Side-chain swaps in a nanobody against 4-oxalocrotonate tautomerase

The target is 4-oxalocrotonate tautomerase from Paraburkholderia phenazinium.

Target sequence: MPGISVNLSGTPNAALSRTVARELTSLTCTLLDKKPVNTTVAVQYIALEDWFINEQSLAELGKNSFRLTVSITEGTNTKFQIAAYHKAAFELLSKLLDEVHPHSNVHVVECSAAGYGYEGVTQEYRHQHAS

Starting nanobody, numbered sequentially along the chain: QVQLVESGGGLAKPGGSLRLSCVATGTSIRLSTLGWYRQAPGKDRELVAEIKPVGSTKYADSVKGRFTISRDDAKNAVYLQMSDLKSEDTAVYYCNINAGELVGGGFITEDYWGQGTRVTVSS

Folding the sequences together gives this model.
């Protein structure tokens, strides 16, 4: 189950949130071999005045930024898949946002199956009890 | 392969209107930044209007309030509605597609340009 959390700079924008959620789901499922039904996306906005790079706000820099965190089960993806995901995610979000700062970042977090789950059940339990 | 078919140029009188169209084949414009550029004789090519995938637009100061860019992703098309035409709008207008496409191996980006359509505004 991929858990996706994305922080976008600026003010809340429902059309952008919907597009980002759709496109990140597609990207994650295509490049990391995940299922859409198991993919969740949460979108949050941070005002330009509250996001700093080298002690300057994004408002002062005239830039936007993003931080994308994707949680996946350890051992289910190769380093080549993850590298391709890093590149594609940056390019995708740079197309959707105006004036993206180069420090915009992607974190692919590999979680232990015993420490990761949904519905109150670990991924380790689900893998051991899969028919 | 990718092809851009521009139309709608021609001769107009000052104060008149024209609508430029650009239809793409061989790529989806869904994740593309779409634009119209123009080049007058002896001048550099300049951005006229741009529209991003989620619909935000950008215009050159010289055309604000007179020109409107729009997109129709279902028809794979971008348009430029030009109103209140002036002689300084005389140029060759180029469709630009800065394409973005998700494929099985990654995210592909590429610029595509139309061949240009001539707009002449004269009395």
């Amino acid at each position: 189950m991929p858990g996706i959390s994305v922080n976008l700079s600026g003010t809340p924008n429902a059309a952008l949130s919907r597009t980002v959620a759709r496109e990140l789901t597609s990207l994650t499922c295509t490049l990391l071999d995940k299922k859409p039904v198991n993919t969740t996306v949460a979108v949050q906005y941070i005002a330009l005045e509250d996001w700093f790079i080298n002690e300057q706000s994004l408002a002062e820099l005239g830039k936007n930024s993003f931080r994308l965190t994707v949680s996946i089960t350890e051992g289910t993806n190769t380093k080549f898949q993850i590298a391709a995901y890093h590149k594609a995610a940056f390019e995708l979000l740079s197309k959707l946002l105006d004036e993206v700062h180069p420090h915009s970042n992607v974190h692919v977090v590999e979680c232990s199956a015993a420490g990761y789950g949904y519905e109150g059940v670990t991924q380790e339990y689900r893998h051991q009890h899969a028919s | 392969q990718v092809q851009l078919v521009e139309s709608g140029g021609g001769l107009a009188k000052p104060g008149g209107s024209l609508r430029l169209s650009c239809v793409a084949t061989g790529t989806s414009i869904r994740l593309s930044t779409l634009g119209w550029y123009r080049q007058a004789p002896g001048k550099d090519r300049e951005l006229v209007a741009e529209i991003k995938p989620v619909g935000s637009t950008k215009y050159a100061d010289s055309v604000k309030g007179r020109f409107t860019i729009s997109r129709d992703d279902a028809k794979n098309a971008v348009y430029l509605q030009m109103s209140d035409l002036k002689s300084e709008d005389t140029a060759v207008y180029y469709c630009n597609i800065n394409a973005g496409e998700l494929v099985g191996g990654g995210f592909i980006t590429e610029d595509y340009w139309g061949q240009g359509t001539r707009v002449t505004v004269s009395s």

All structures and binding outcomes here are computed predictions, not measurements.

Step 1. V54→K, in the nanobody's CDR2, is predicted to be harmful. The valine rests against the target's helical residues L16 and T19, whereas the lysine variant has no reliable pose. A charged side chain probably suits this largely nonpolar patch poorly.

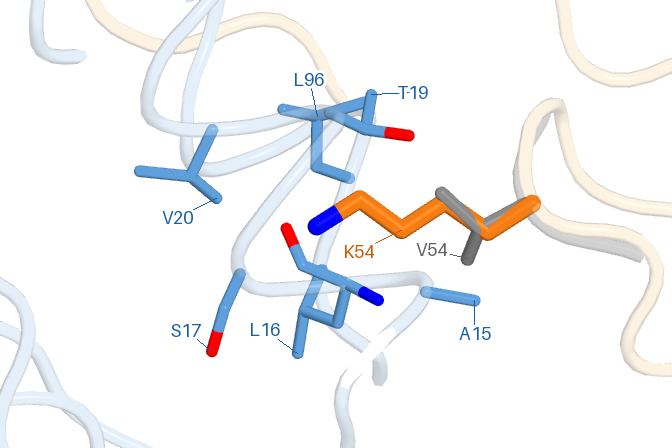
V54→K overlaid on the earlier pose near target L16, T19 and L96, with the old side chain gray, the new one orange and target residues blue. Dashes in these pictures mark polar contacts in a single prediction; the text goes by what most predictions agree on, which may be fewer bonds.

Step 2. L31→W in CDR1 and L102→F in CDR3 together reduce predicted binding. The nanobody's L31 lies against target E23 and L92, and its L102 against target S26, L27 and L31. With both aromatics in place, the model cannot settle on a complex. Either ring may be too bulky for a site that fits leucine.

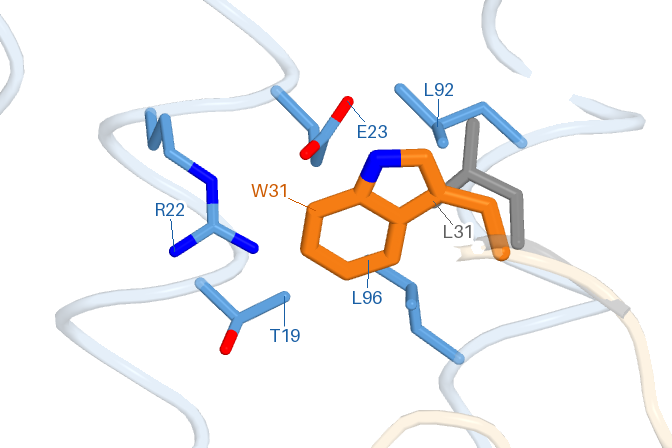
L31→W overlaid on the earlier pose near target E23 and L92.

Step 3. With L31→I alone, predicted affinity decreases. The variant cannot be placed with confidence, so the leucine's packing with target E23 and L92 has no clear replacement. Isoleucine is equally large and similarly hydrophobic but branches nearer the backbone, which suggests that shape matters here.

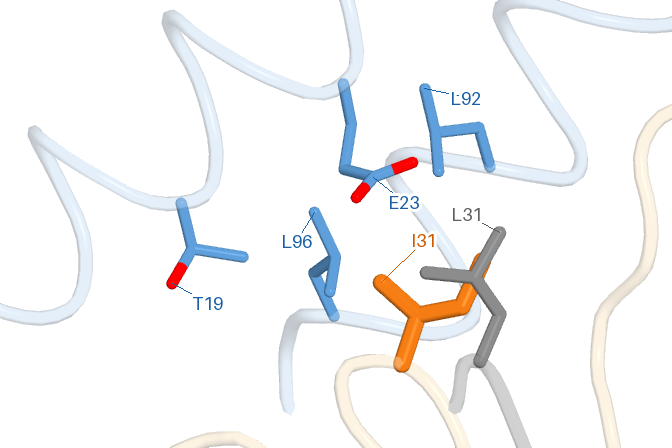
L31→I with target T19, E23, L92 and L96.

Step 4. T33→E in CDR1, paired with T109→Y in CDR3, scores below the starting design. Both threonines only graze target K95. Glutamate could in principle pair with that lysine and tyrosine could lie along it, but no dependable pose emerges to show either contact, or which swap is responsible.

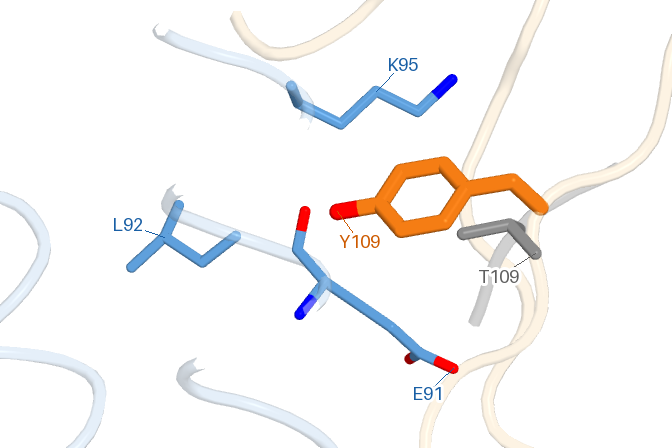
T109→Y overlaid on the earlier pose near target E91, L92 and K95.

Step 5. G106→P, in CDR3, is predicted to destabilize the complex. The glycine just brushes target L31, and the proline variant's position on the target is uncertain. With so little contact to lose, a likelier cause is that proline restricts the backbone next to the nanobody's F107.

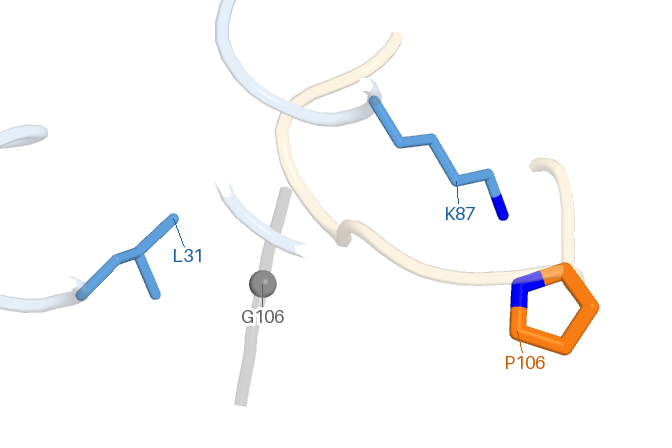
G106→P overlaid on the earlier pose near target L31 and K87.

Step 6. Predicted binding is reduced by F107→E in CDR3. The phenylalanine covers A88, E91, L92 and K95 along a target helix, while the glutamate variant yields no convincing complex. The swap removes a broad nonpolar surface and may bring a negative charge close to target E91.

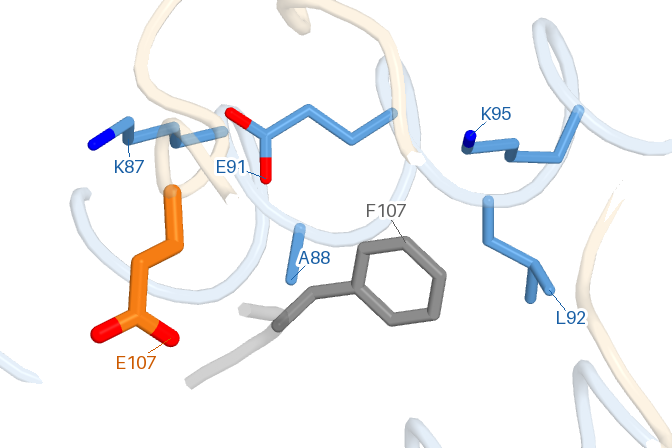
F107→E overlaid on the earlier pose near target A88, E91, L92 and K95.

Step 7. G105→S and F107→R, both in CDR3, are jointly predicted to be harmful. G105 makes only glancing contact with target L31, and the model finds no firm pose for the variant. Arginine may replace the ring's packing on target A88 and L92 no better than glutamate does, though the serine could also contribute.

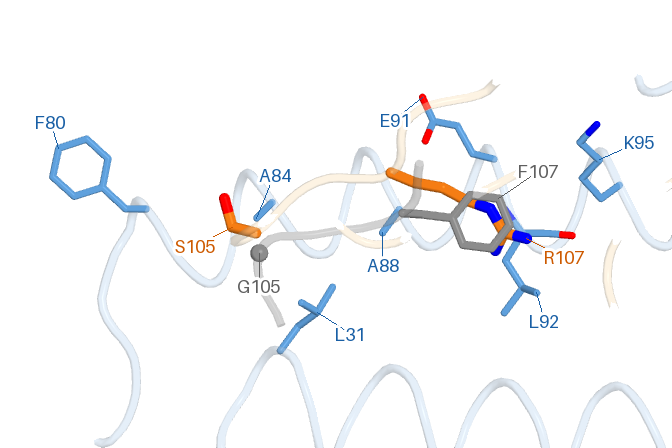
F107→R and G105→S overlaid on the earlier pose near target L31, A88, E91 and L92.

Step 8. The combination of L31→F and F107→L scores below the starting design. Both positions remain hydrophobic and both originally touch target L92, yet the binding arrangement becomes unclear. Nonpolar character alone seems insufficient, although the two swaps cannot be judged separately. The starting design remains the best so far.

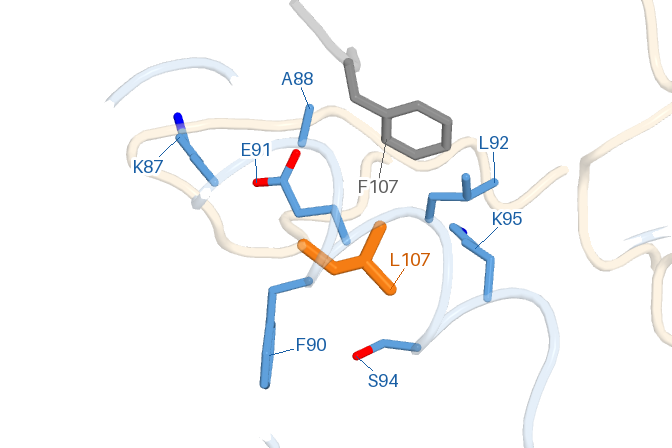
F107→L overlaid on the earlier pose near target A88, E91, L92 and K95.

Step 9. Predicted affinity decreases with L102→G. Glycine has no side chain to take over the leucine's contacts with target S26, L27 and L31, and the variant lacks a trustworthy pose. Lost packing and a looser CDR3 are both plausible causes.

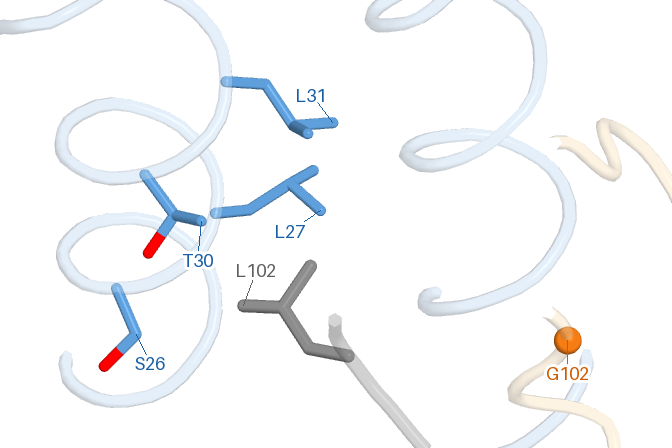
L102→G overlaid on the earlier pose near target S26, L27, T30 and L31.

Step 10. G100→L, in CDR3, is predicted to stabilize the complex. Where glycine scarcely reaches target K95, leucine packs against it, probably using the nonpolar stretch of the lysine side chain. The nanobody's T33 also gains a hydrogen bond to K95, its F107 trades contact with K95 for target L27, and its L102 leaves target S26. The swap is carried forward.

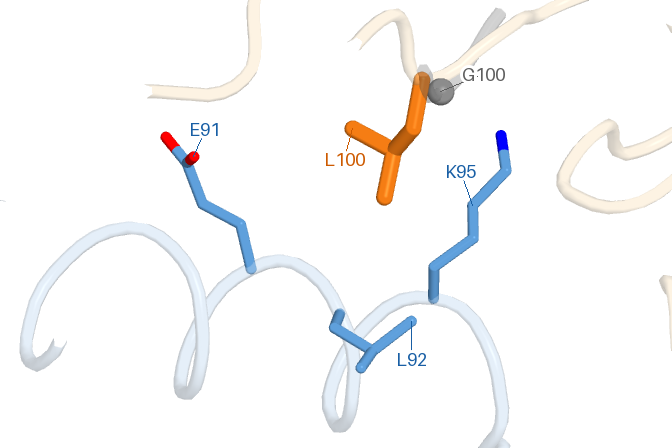
G100→L with target E91, L92 and K95.

Step 11. P53→I, in CDR2, leaves predicted binding essentially unchanged. Isoleucine keeps the proline's contact with target L96 and adds K95. The nanobody's F107 gains a backbone hydrogen bond with target E91, but its K52 loses one to the backbone of target L97. These changes may offset each other, and proline stays.

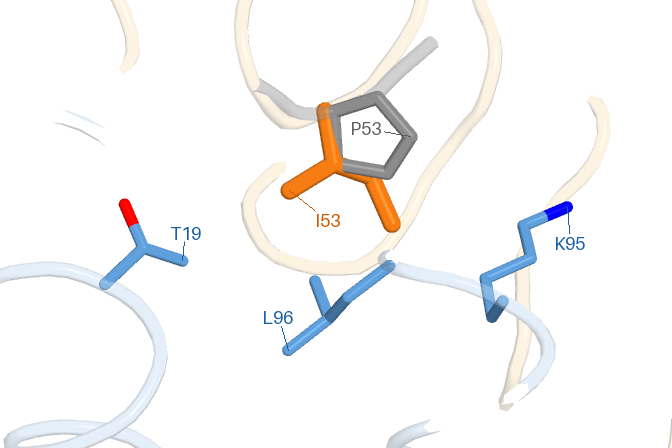
P53→I with target T19, K95 and L96.

Step 12. With V54→L in CDR2 and G104→R in CDR3, predicted binding is improved. Leucine touches target L16, T19 and L96, just as valine does in the preceding best design, and neither residue at 104 makes a lasting target contact. The nanobody's K52 gains packing with target K95 and a hydrogen bond to the backbone of target S94. The longer leucine may seat CDR2 better, but neither swap is tested alone. Both are kept.

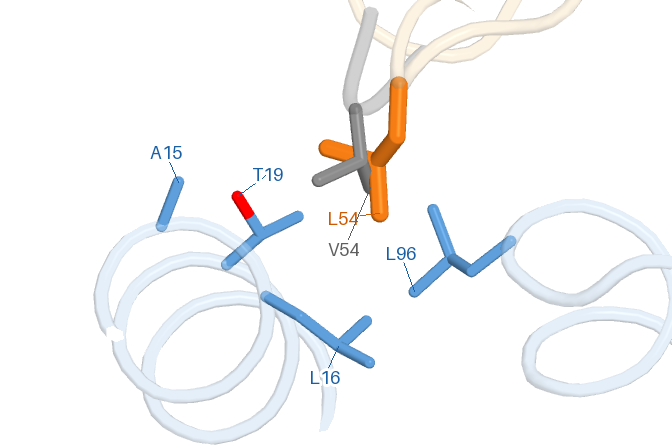
V54→L with target A15, L16, T19 and L96.

Step 13. I29→F, in CDR1, is predicted to be helpful. Neither side chain consistently touches the target, so the contacts do not explain the gain. The ring might support the loop that carries the nanobody's R30 and L31. This variant becomes the best design so far.

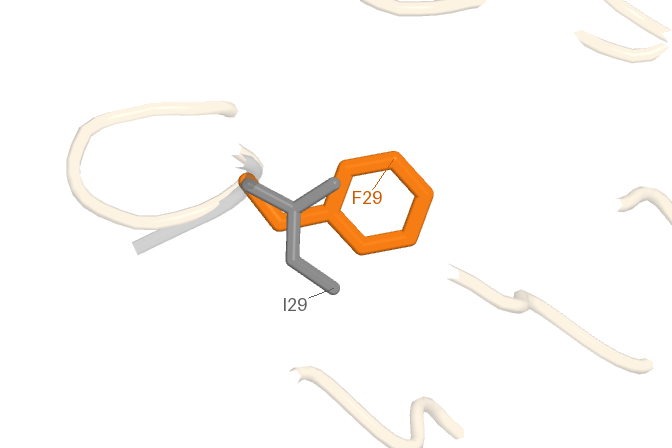
I29→F, with no target residue close enough to be drawn.

Step 14. Predicted affinity decreases sharply with S56→D in CDR2. The serine hydrogen-bonds to D98 in a target loop, whereas aspartate sets a negative charge beside that acidic residue. The nanobody's K52 also loses its hydrogen bond to the backbone of target S94. Repulsion in place of a hydrogen bond is the likely explanation.

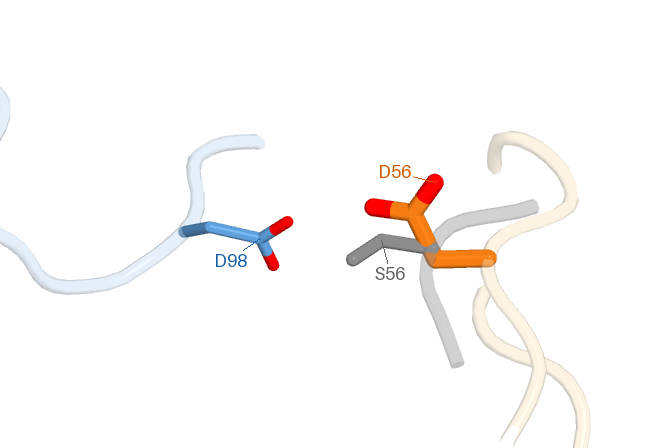
S56→D with target D98.

Step 15. L100→S scores below the best design so far. Serine still touches target K95 and even hydrogen-bonds to it. However, the nanobody loses T33's hydrogen bond and N98's backbone hydrogen bond to that lysine, along with L54's contact with target L16. Since leucine outperforms both glycine and serine, nonpolar bulk here may help hold K95 among its other partners.

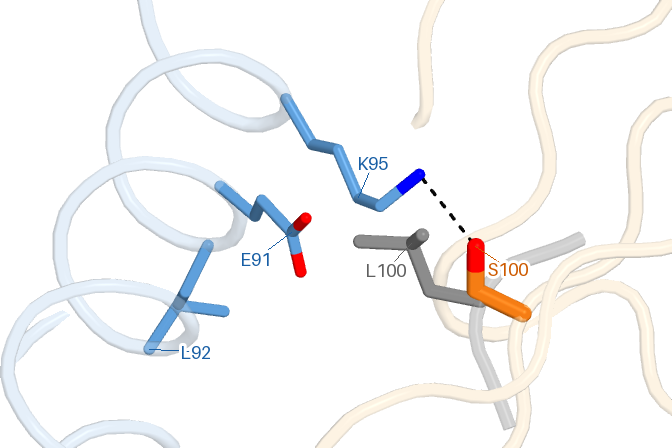
L100→S with target E91, L92 and K95.

Step 16. L54→I is predicted to be harmless, scoring about level with the best design so far. Both isomers contact target L16, T19 and L96, so this patch seems less particular about branching than the site of the nanobody's L31. Leucine is retained.

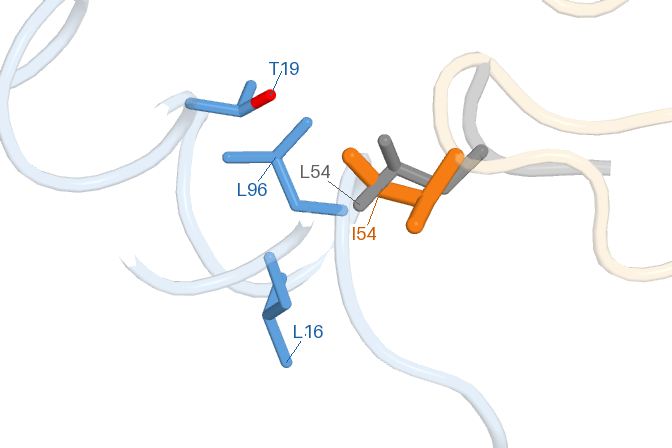
L54→I with target L16, T19 and L96.

Step 17. L54→W in CDR2 and N98→Y in CDR3 together are predicted to destabilize the complex severely. Beforehand, the leucine fits against target L16, T19 and L96, and the asparagine hydrogen-bonds to target K95 through both backbone and side chain. Afterward, no credible pose remains. Crowding by either ring, or disruption of the bonds to K95, could account for this.

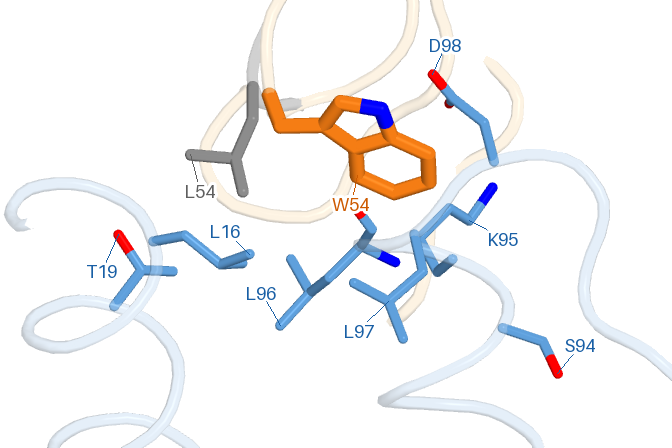
L54→W overlaid on the earlier pose near target L16, T19, K95 and L96.

Step 18. Predicted binding is greatly reduced by R30→K in CDR1 with G106→S in CDR3. The arginine packs against target E23 and forms a salt bridge with it, despite the nearby positive charge of target R22. The glycine lightly touches target L31 and A88. The variant's placement is unresolved. Lysine keeps the charge but may not reproduce arginine's geometry, or serine may disturb a turn that needs glycine.

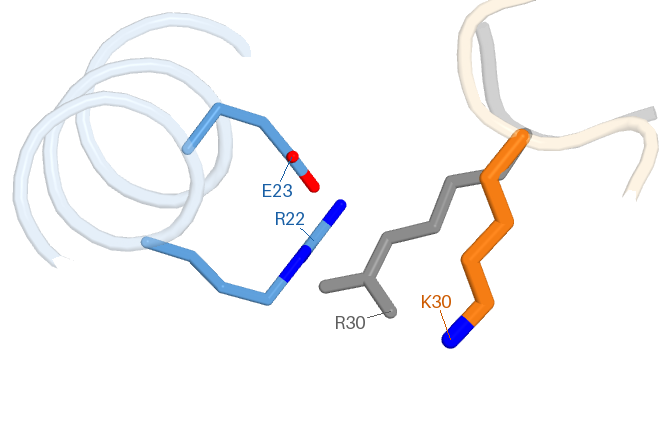
R30→K with target R22 and E23.

The best design overall comes from step 13 and carries I29→F, V54→L, G100→L and G104→R. It scores far above the starting nanobody, and its predicted interface is moderately confident.

Final sequence: QVQLVESGGGLAKPGGSLRLSCVATGTSFRLSTLGWYRQAPGKDRELVAEIKPLGSTKYADSVKGRFTISRDDAKNAVYLQMSDLKSEDTAVYYCNINALELVRGGFITEDYWGQGTRVTVSS

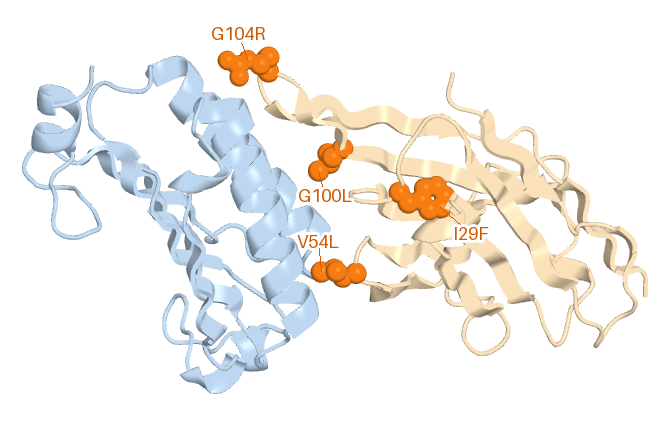
The whole final complex, with the target pale blue, the nanobody pale orange and the side chains that differ from the start as orange spheres.

The predictions favor a binder that covers the nonpolar faces of the target's helices and surrounds target K95. That lysine takes hydrogen bonds from nanobody T33 and N98 and packing from K52, P53 and L100, with leucine preferred over glycine or serine at 100.

Hydrophobic side chains of the right shape carry much of the remaining modelled interface. Nanobody L31 meets target E23 and L92, L102 meets target L27, T30 and L31, and F107 meets target L27, A88 and L92. Every variant altering these three positions scores lower. Position 54 accepts leucine or isoleucine against target L16, T19 and L96. Away from the interface, phenylalanine is favored over isoleucine at 29, while the value of R104 by itself is unknown.

The target's acidic residues appear to want positive or neutral hydrogen-bonding partners. Nanobody R30 pairs with target E23, and K52 and S56 engage target D98, with K52 also bonding to the backbone of target S94 and L97.

The predictions argue against an acid at nanobody position 56, lysine at 54, glutamate at 107, isoleucine at 31, glycine at 102 and proline at 106. Larger aromatics at 31, 54, 98 and 102 also warrant caution, though each appears only in a paired swap.